# Substitutions in a minibinder against a DUF2384 protein

The target is a DUF2384 domain-containing protein from Rhodanobacteraceae.

Target sequence: MNAIEEGVLSMHNSESFKHMGARLEELHAAREQAAFAAFSMLEERWNEFSDMLIIGLGDRTRAVWWMCTRQRSLEGKNAYQVIADGEQDRLWDVVEDLCGTQEC

Starting binder: DEDEERTEEFKILAKILIEIIEEEIEFIGDENDESREVIEELEKIAEEIKEEIKKDDNEDELLIVLLKLLDIIEELIEMIILLGDQ

A model of the two together, with the target as the first chain:
Amino acid sequence: MNAIEEGVLSMHNSESFKHMGARLEELHAAREQAAFAAFSMLEERWNEFSDMLIIGLGDRTRAVWWMCTRQRSLEGKNAYQVIADGEQDRLWDVVEDLCGTQEC
Amino acid sequence: DEDEERTEEFKILAKILIEIIEEEIEFIGDENDESREVIEELEKIAEEIKEEIKKDDNEDELLIVLLKLLDIIEELIEMIILLGDQ
Repeated sequence: MNAIEEGVLSMHNSESFKHMGARLEELHAAREQAAFAAFSMLEERWNEFSDMLIIGLGDRTRAVWWMCTRQRSLEGKNAYQVIADGEQDRLWDVVEDLCGTQEC
Repeated sequence: DEDEERTEEFKILAKILIEIIEEEIEFIGDENDESREVIEELEKIAEEIKEEIKKDDNEDELLIVLLKLLDIIEELIEMIILLGDQ
């Protein structure tokens, strides 16, 4: 009786933890898919910029995540928010500086 | 051709992502009243995104769709983490 109840309660806690973990895994995968897809579209629309960013960071995957990360140099916005605000020239200047004195 | 094929692949991805978002919104919305107001806002945004996906596709609009999906997904991740802290 008590052992069965403890088993059920333990299984209940384990199931709740598994559920939260499964949902987070699914959302993290969805976030990754969206981030890479958005970068693919950026590469199509503005390949000069995306190439410069990849060179500056040395890795396409790092460039993908840099675009989605809030940056102090962008006043707390991520790069996609800066593009949405129409401030592409500012974004260009920031990434040019990131390339360590411009030779991207 | 490749441009049309790539655009169709992005539309398929966006539809999949919005389905995941809607499923999570419904799950979170069943959990407590405190999240209700945020969930209603996310549902409104999700519906707007579905309408944007249906329009004639130019690639600029699809990029905007993906960016909105990213924002919603990050907010859902935060909300699920908060639910786990209860």

All structures and binding effects described here are computed rather than measured.

## Step 1

What does I73E, in the binder's third helix, do to the starting design?

Result: Predicted binding is reduced. A hydrophobic side chain becomes charged, but neither version docks in a reliable position, so contacts cannot explain the decline.

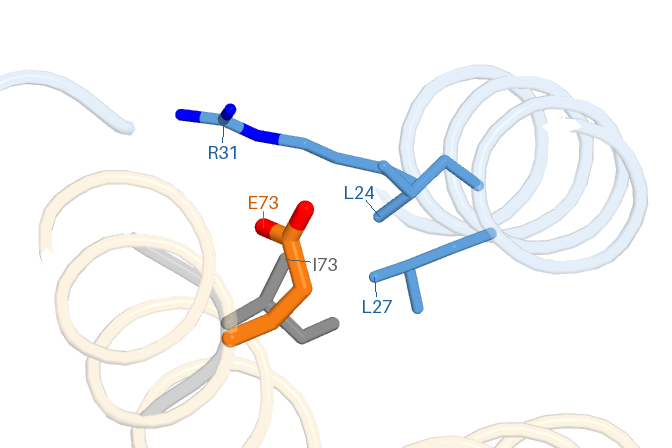
I73E near target L24, L27 and R31, with the old binder laid onto the new pose (old side chain gray, new orange, target blue). In every panel, a dashed line is a polar contact in that particular model; the text counts only contacts that most of the models share.

## Step 2

How does L13V/E59D, in the first and third helices, compare with the start?

Result: It scores below the start. Both side chains shorten while keeping their character, and the binder's placement remains uncertain.

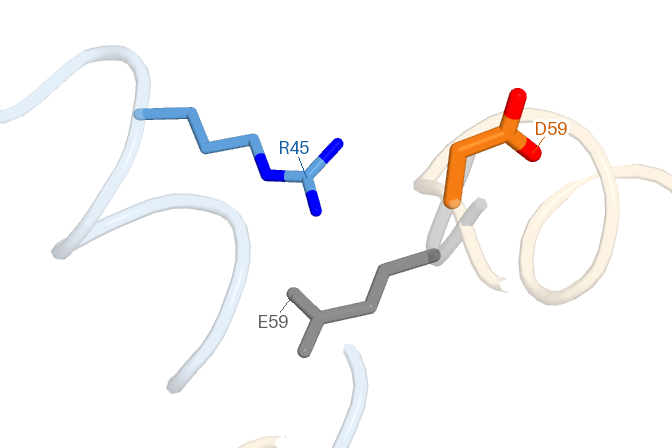
E59D near target R45, with the old binder laid onto the new pose.

## Step 3

What happens with L17F/L63F/L70V/I73M?

Result: The variant is expected to be a weaker binder. These hydrophobic exchanges in the first and third helices yield no dependable complex, and their effects cannot be separated here.

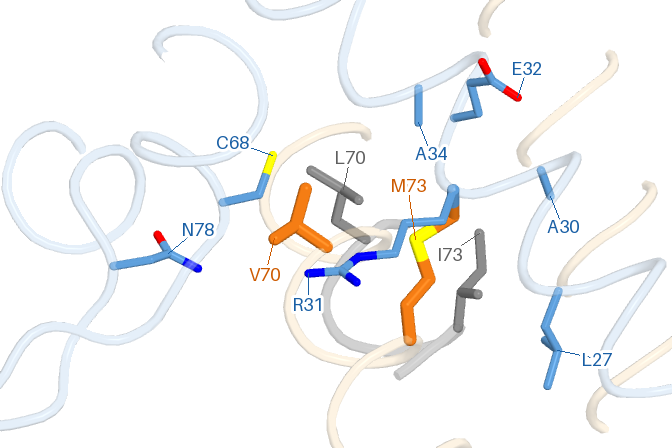
L70V and I73M near target L27, A30, R31, A34 and C68.

## Step 4

How does the start respond to F10Y/I20L/I73F/I81W?

Result: Predicted binding is reduced. Despite added aromatic bulk in the third helix, the docking stays unresolved.

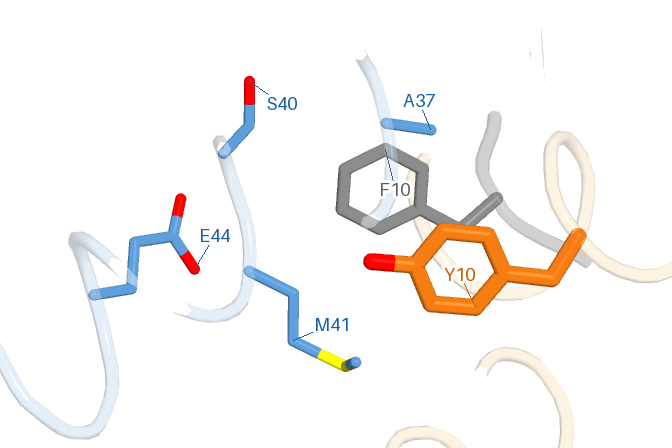
F10Y near target A37, S40, M41 and E44.

## Step 5

What does I73F do alone?

Result: It is inferior by the score. The ring is unfavorable even without its companions from step 4, though no trustworthy contacts show why.

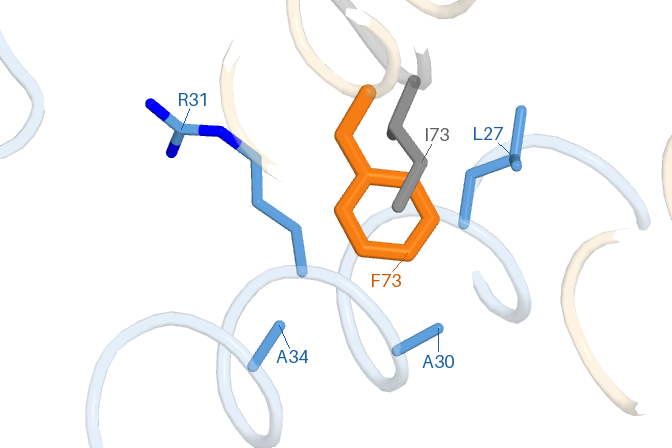
I73F near target L27, A30, R31 and A34.

## Step 6

What is the effect of L17Y in the first helix?

Result: It is expected to reduce affinity. Tyrosine adds a ring and a hydroxyl without settling where the binder sits.

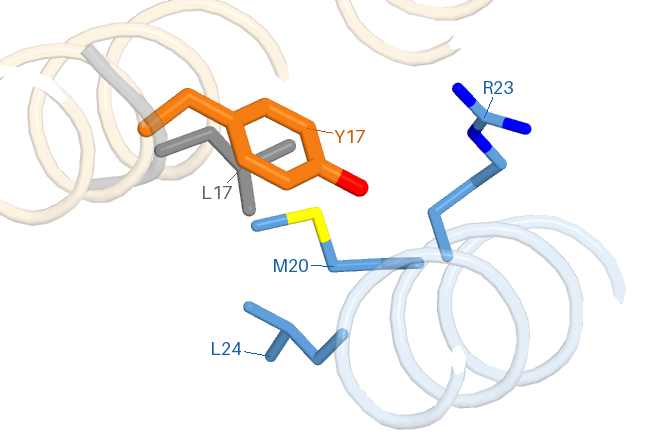
L17Y near target M20, R23 and L24, with the old binder laid onto the new pose.

## Step 7

How does E74L, in the third helix, fare?

Result: It scores below the start, which remains the best design so far. Trading a charge for a hydrophobic side chain leaves the complex ill defined.

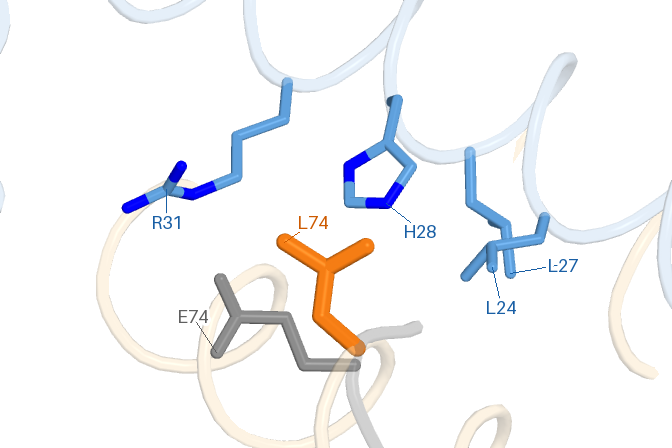
E74L near target L24, L27, H28 and R31, with the old binder laid onto the new pose.

## Step 8

What does L63F do alone?

Result: It is expected to enhance affinity greatly and becomes the best design so far. The binder now docks convincingly, with F63 of its third helix against target M41, L42 and R45. The broad ring probably anchors it on these hydrophobic side chains and the arginine's aliphatic stem. Step 3 also contained L63F, so the accompanying substitutions evidently cancelled its benefit.

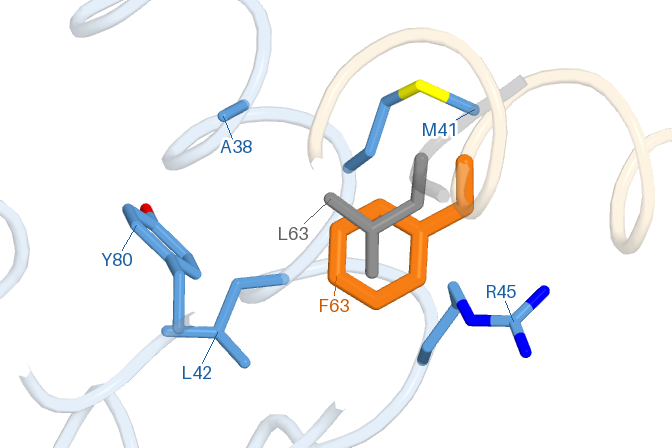
L63F among target A38, M41, L42, R45 and Y80.

## Step 9

What follows from adding I16K/E74T to the L63F design?

Result: Predicted binding is essentially unchanged, and the pair is not kept. Binder position 16 has no lasting target contact either way. At 74, a salt bridge to target R31 becomes a hydrogen bond, which may partly replace it. Binder L13 gains contact with target A34, while binder F10 loses target M41 and binder D71 loses its hydrogen bond to target Q81.

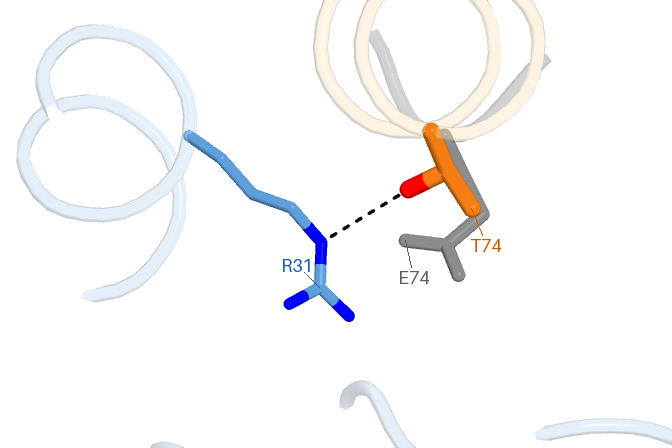
E74T beside target R31.

## Step 10

What does I80L, late in the third helix, do to the L63F design?

Result: The variant is expected to be a much weaker binder. Isoleucine lies against target M20, R23 and L24, whereas leucine misses M20. Farther away, binder F63 loses target L42 and binder L70 loses target C68. Moving the side chain's branch point may therefore disturb how the whole helix sits.

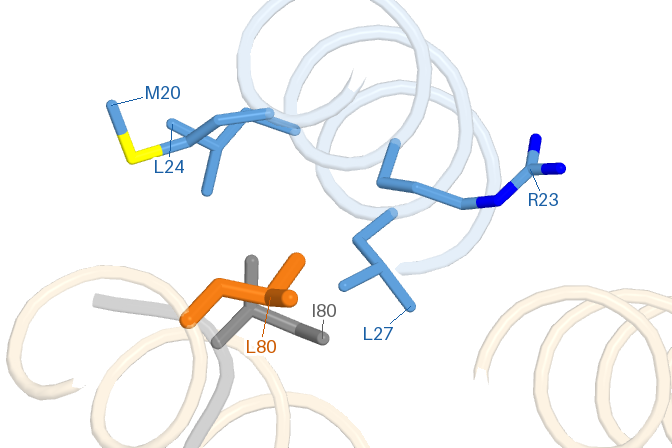
I80L near target M20, R23, L24 and L27.

## Step 11

How does V38E/I73L/I77T/G84M compare with the L63F design?

Result: It is superior by the score, and all four substitutions carry forward. Binder G84 only grazes target M20, but methionine reaches target F17, M20 and L24, plausibly covering an exposed hydrophobic patch. Binder L73 keeps isoleucine's contacts with target A30 and R31. Binder T77 merely brushes target L24, L27 and R31, where isoleucine rested firmly on L27, H28 and R31. Position 38, in the second helix, stays off the interface.

First-helix contacts also shift: binder F10, L13 and L17 gain target A37, Q33 and A30, respectively, while binder R6, L13 and I20 lose M41, A30 and L27. No single substitution can be credited.

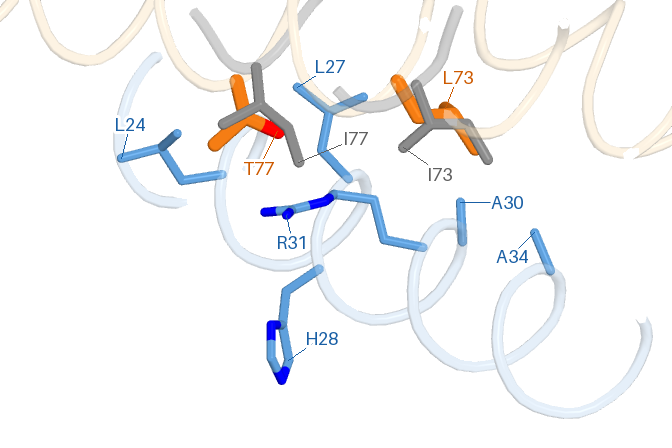
I73L and I77T near target L24, L27, H28, A30, R31 and A34.

## Step 12

What happens when I20W/L73V is added?

Result: Predicted binding is sharply reduced, and the docking becomes unreliable. Binder I20 had rested on target E26 and A30, and binder L73 on A30 and R31. Tryptophan may crowd this site, or valine may fall short of it.

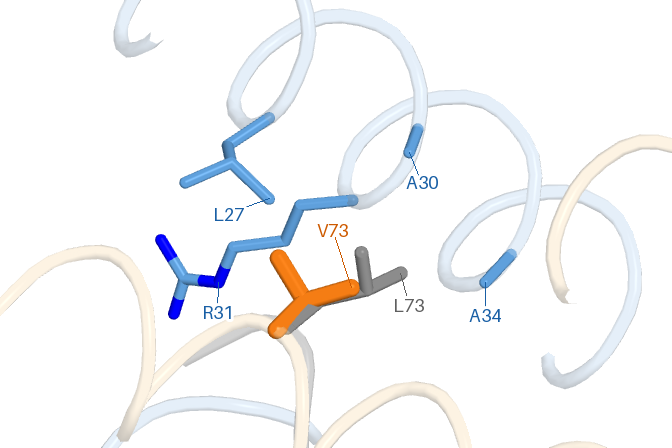
L73V near target L27, A30, R31 and A34.

## Step 13

How does L66K/I81E affect the step 11 design?

Result: It scores far below that design and has no dependable placement. Binder L66 had covered target A34, A37 and A38, and binder I81 had touched target L24. Both substitutions bring charge to nonpolar surfaces, where shedding water is probably costly.

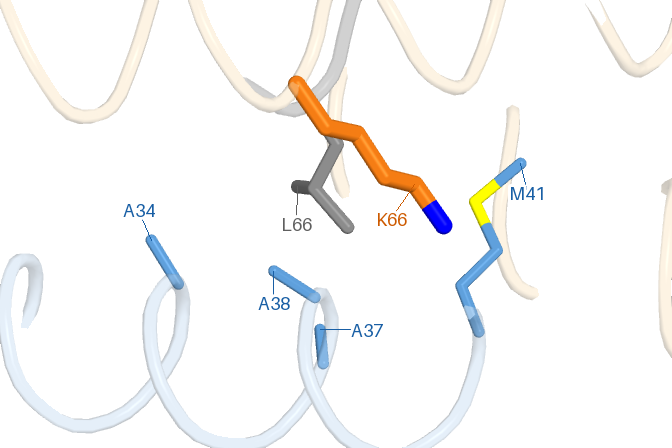
L66K near target A34, A37, A38 and M41.

## Step 14

What does E2F/L66M do to the step 11 design?

Result: The pair is expected to enhance affinity and gives the best design so far. Binder M66 keeps leucine's contacts with target A34, A37 and A38 and adds M41, although binder F63 loses A38. Flexible, nonpolar methionine may follow this shallow surface well. Position 2, in the binder's opening loop, makes no persistent target contact before or after, so L66M is the likelier cause, though it is not tested alone.

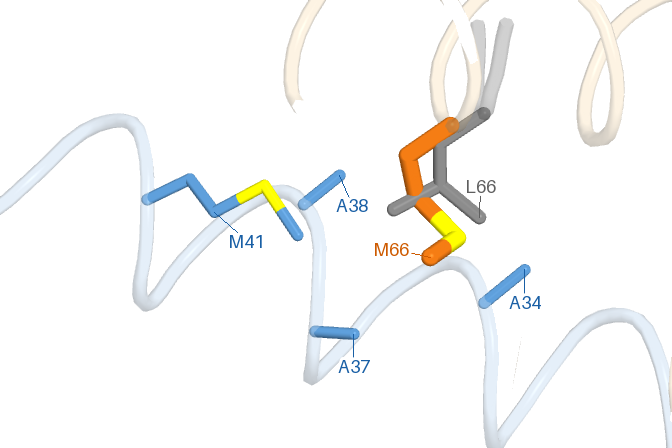
L66M near target A34, A37, A38 and M41.

## Step 15

What comes of adding E24A/E61I/M66Q/I80L?

Result: The variant is expected to be a far weaker binder, with its docking again uncertain. Binder E24 had contacted target R23 and L27, forming a salt bridge with R23, while binder E61 was off the interface. Q66 puts a polar amide where methionine covered the target's alanines and M41. I80L, replacing a contact with target L24, is already unfavorable alone in step 10. Either of these last two could contribute.

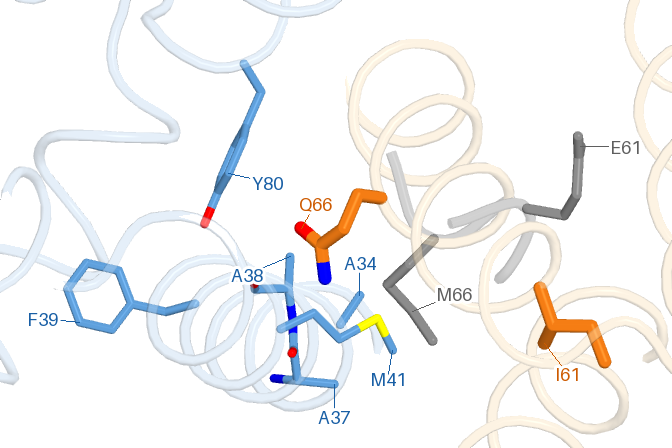
M66Q and E61I near target A34, A37, A38, M41 and Y80, with the variant laid onto the earlier design's pose.

## Step 16

How does I49L/E74T compare with the step 14 design?

Result: Predicted binding is greatly reduced. Binder E74, now paired with R70 in a target loop, gives up that salt bridge for threonine's hydrogen bond to target R31. Binder F63 regains target A38 but loses L42, and binder L70 loses target C68, echoing step 10.

E74T is tolerated alongside I16K in step 9, so the R70 pairing may matter particularly. Alternatively, I49L, in the second helix and off the interface, may alter the binder's own packing.

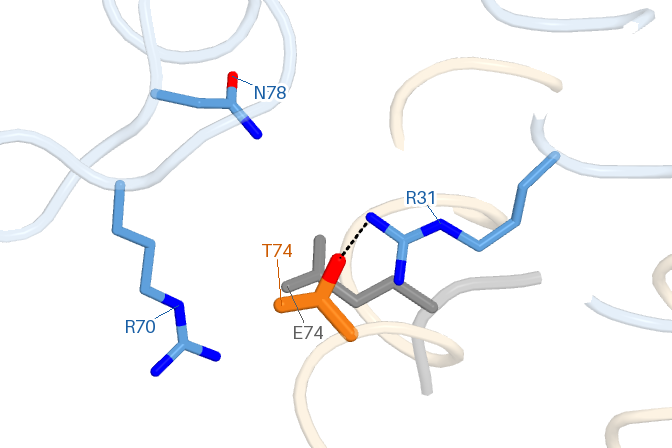
E74T near target R31, R70 and N78.

## Step 17

What does I16K/E24A do to the step 14 design?

Result: Predicted binding is about the same, and the pair is not kept. Binder K16 forms a hydrogen bond to target Q33, where isoleucine had no lasting contact. Binder A24 still touches target R23 and L27, losing the salt bridge to R23 but also a likely repulsion from target E26. Binder E23 takes over the bridge, and binder E31 gains a hydrogen bond to target S16. These exchanges appear to balance.

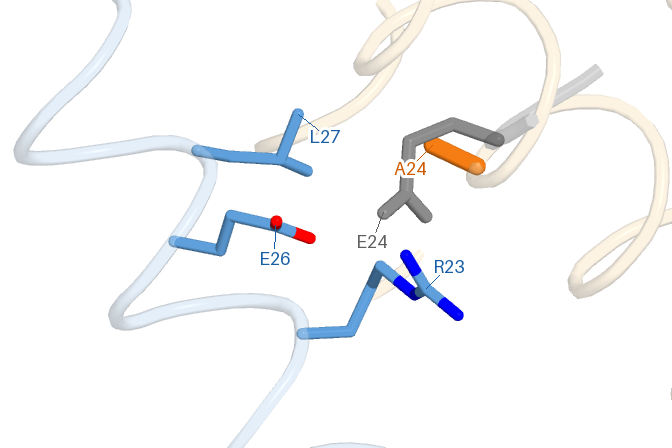
E24A near target R23, E26 and L27.

## What the predictions favor

The best design overall comes from step 14 and carries E2F/V38E/L63F/L66M/I73L/I77T/G84M. It scores far above the start and has a confidently modelled interface.

Final binder: DFDEERTEEFKILAKILIEIIEEEIEFIGDENDESREEIEELEKIAEEIKEEIKKDDNEDELFIVMLKLLDILEELTEMIILLMDQ

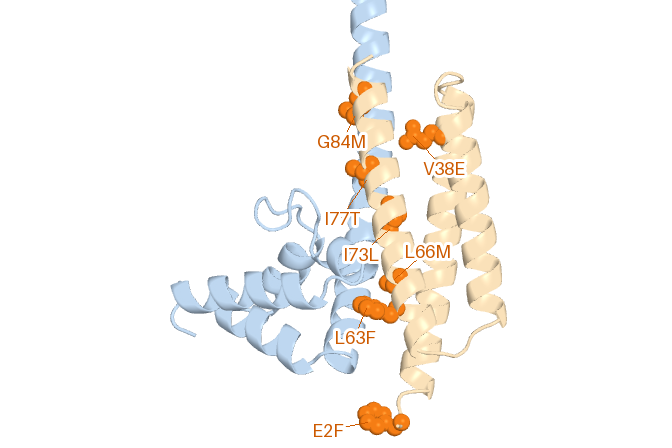
The final complex, with the target pale blue, the binder pale orange and side chains that differ from the start as orange spheres.

The predictions favor a largely hydrophobic third helix laid along the target's helical surface. The clearest preference is phenylalanine at binder position 63, against target M41, L42, R45 and Y80. Position 66 suits a flexible nonpolar side chain over target A34, A37, A38 and M41. Binder L70 meets target C68 and Y80, and L73 covers target A30 and R31. Position 80 prefers isoleucine to leucine and, with I81 and M84, covers the target patch of F17, M20 and L24.

The first helix adds nonpolar contacts through F10, L13, L17, I20 and F27. Binder charges complement the target's: R6 pairs with E44, D60 with R45, and E74 and E78 with R70. Binder E24 appears replaceable, at least alongside K16.

Avoid I80L, and be wary of polar or charged residues at 66 and 81, bulk at 20, shortening 73 and removing the acid at 74 once it pairs with target R70, although these latter cautions rest on combined substitutions.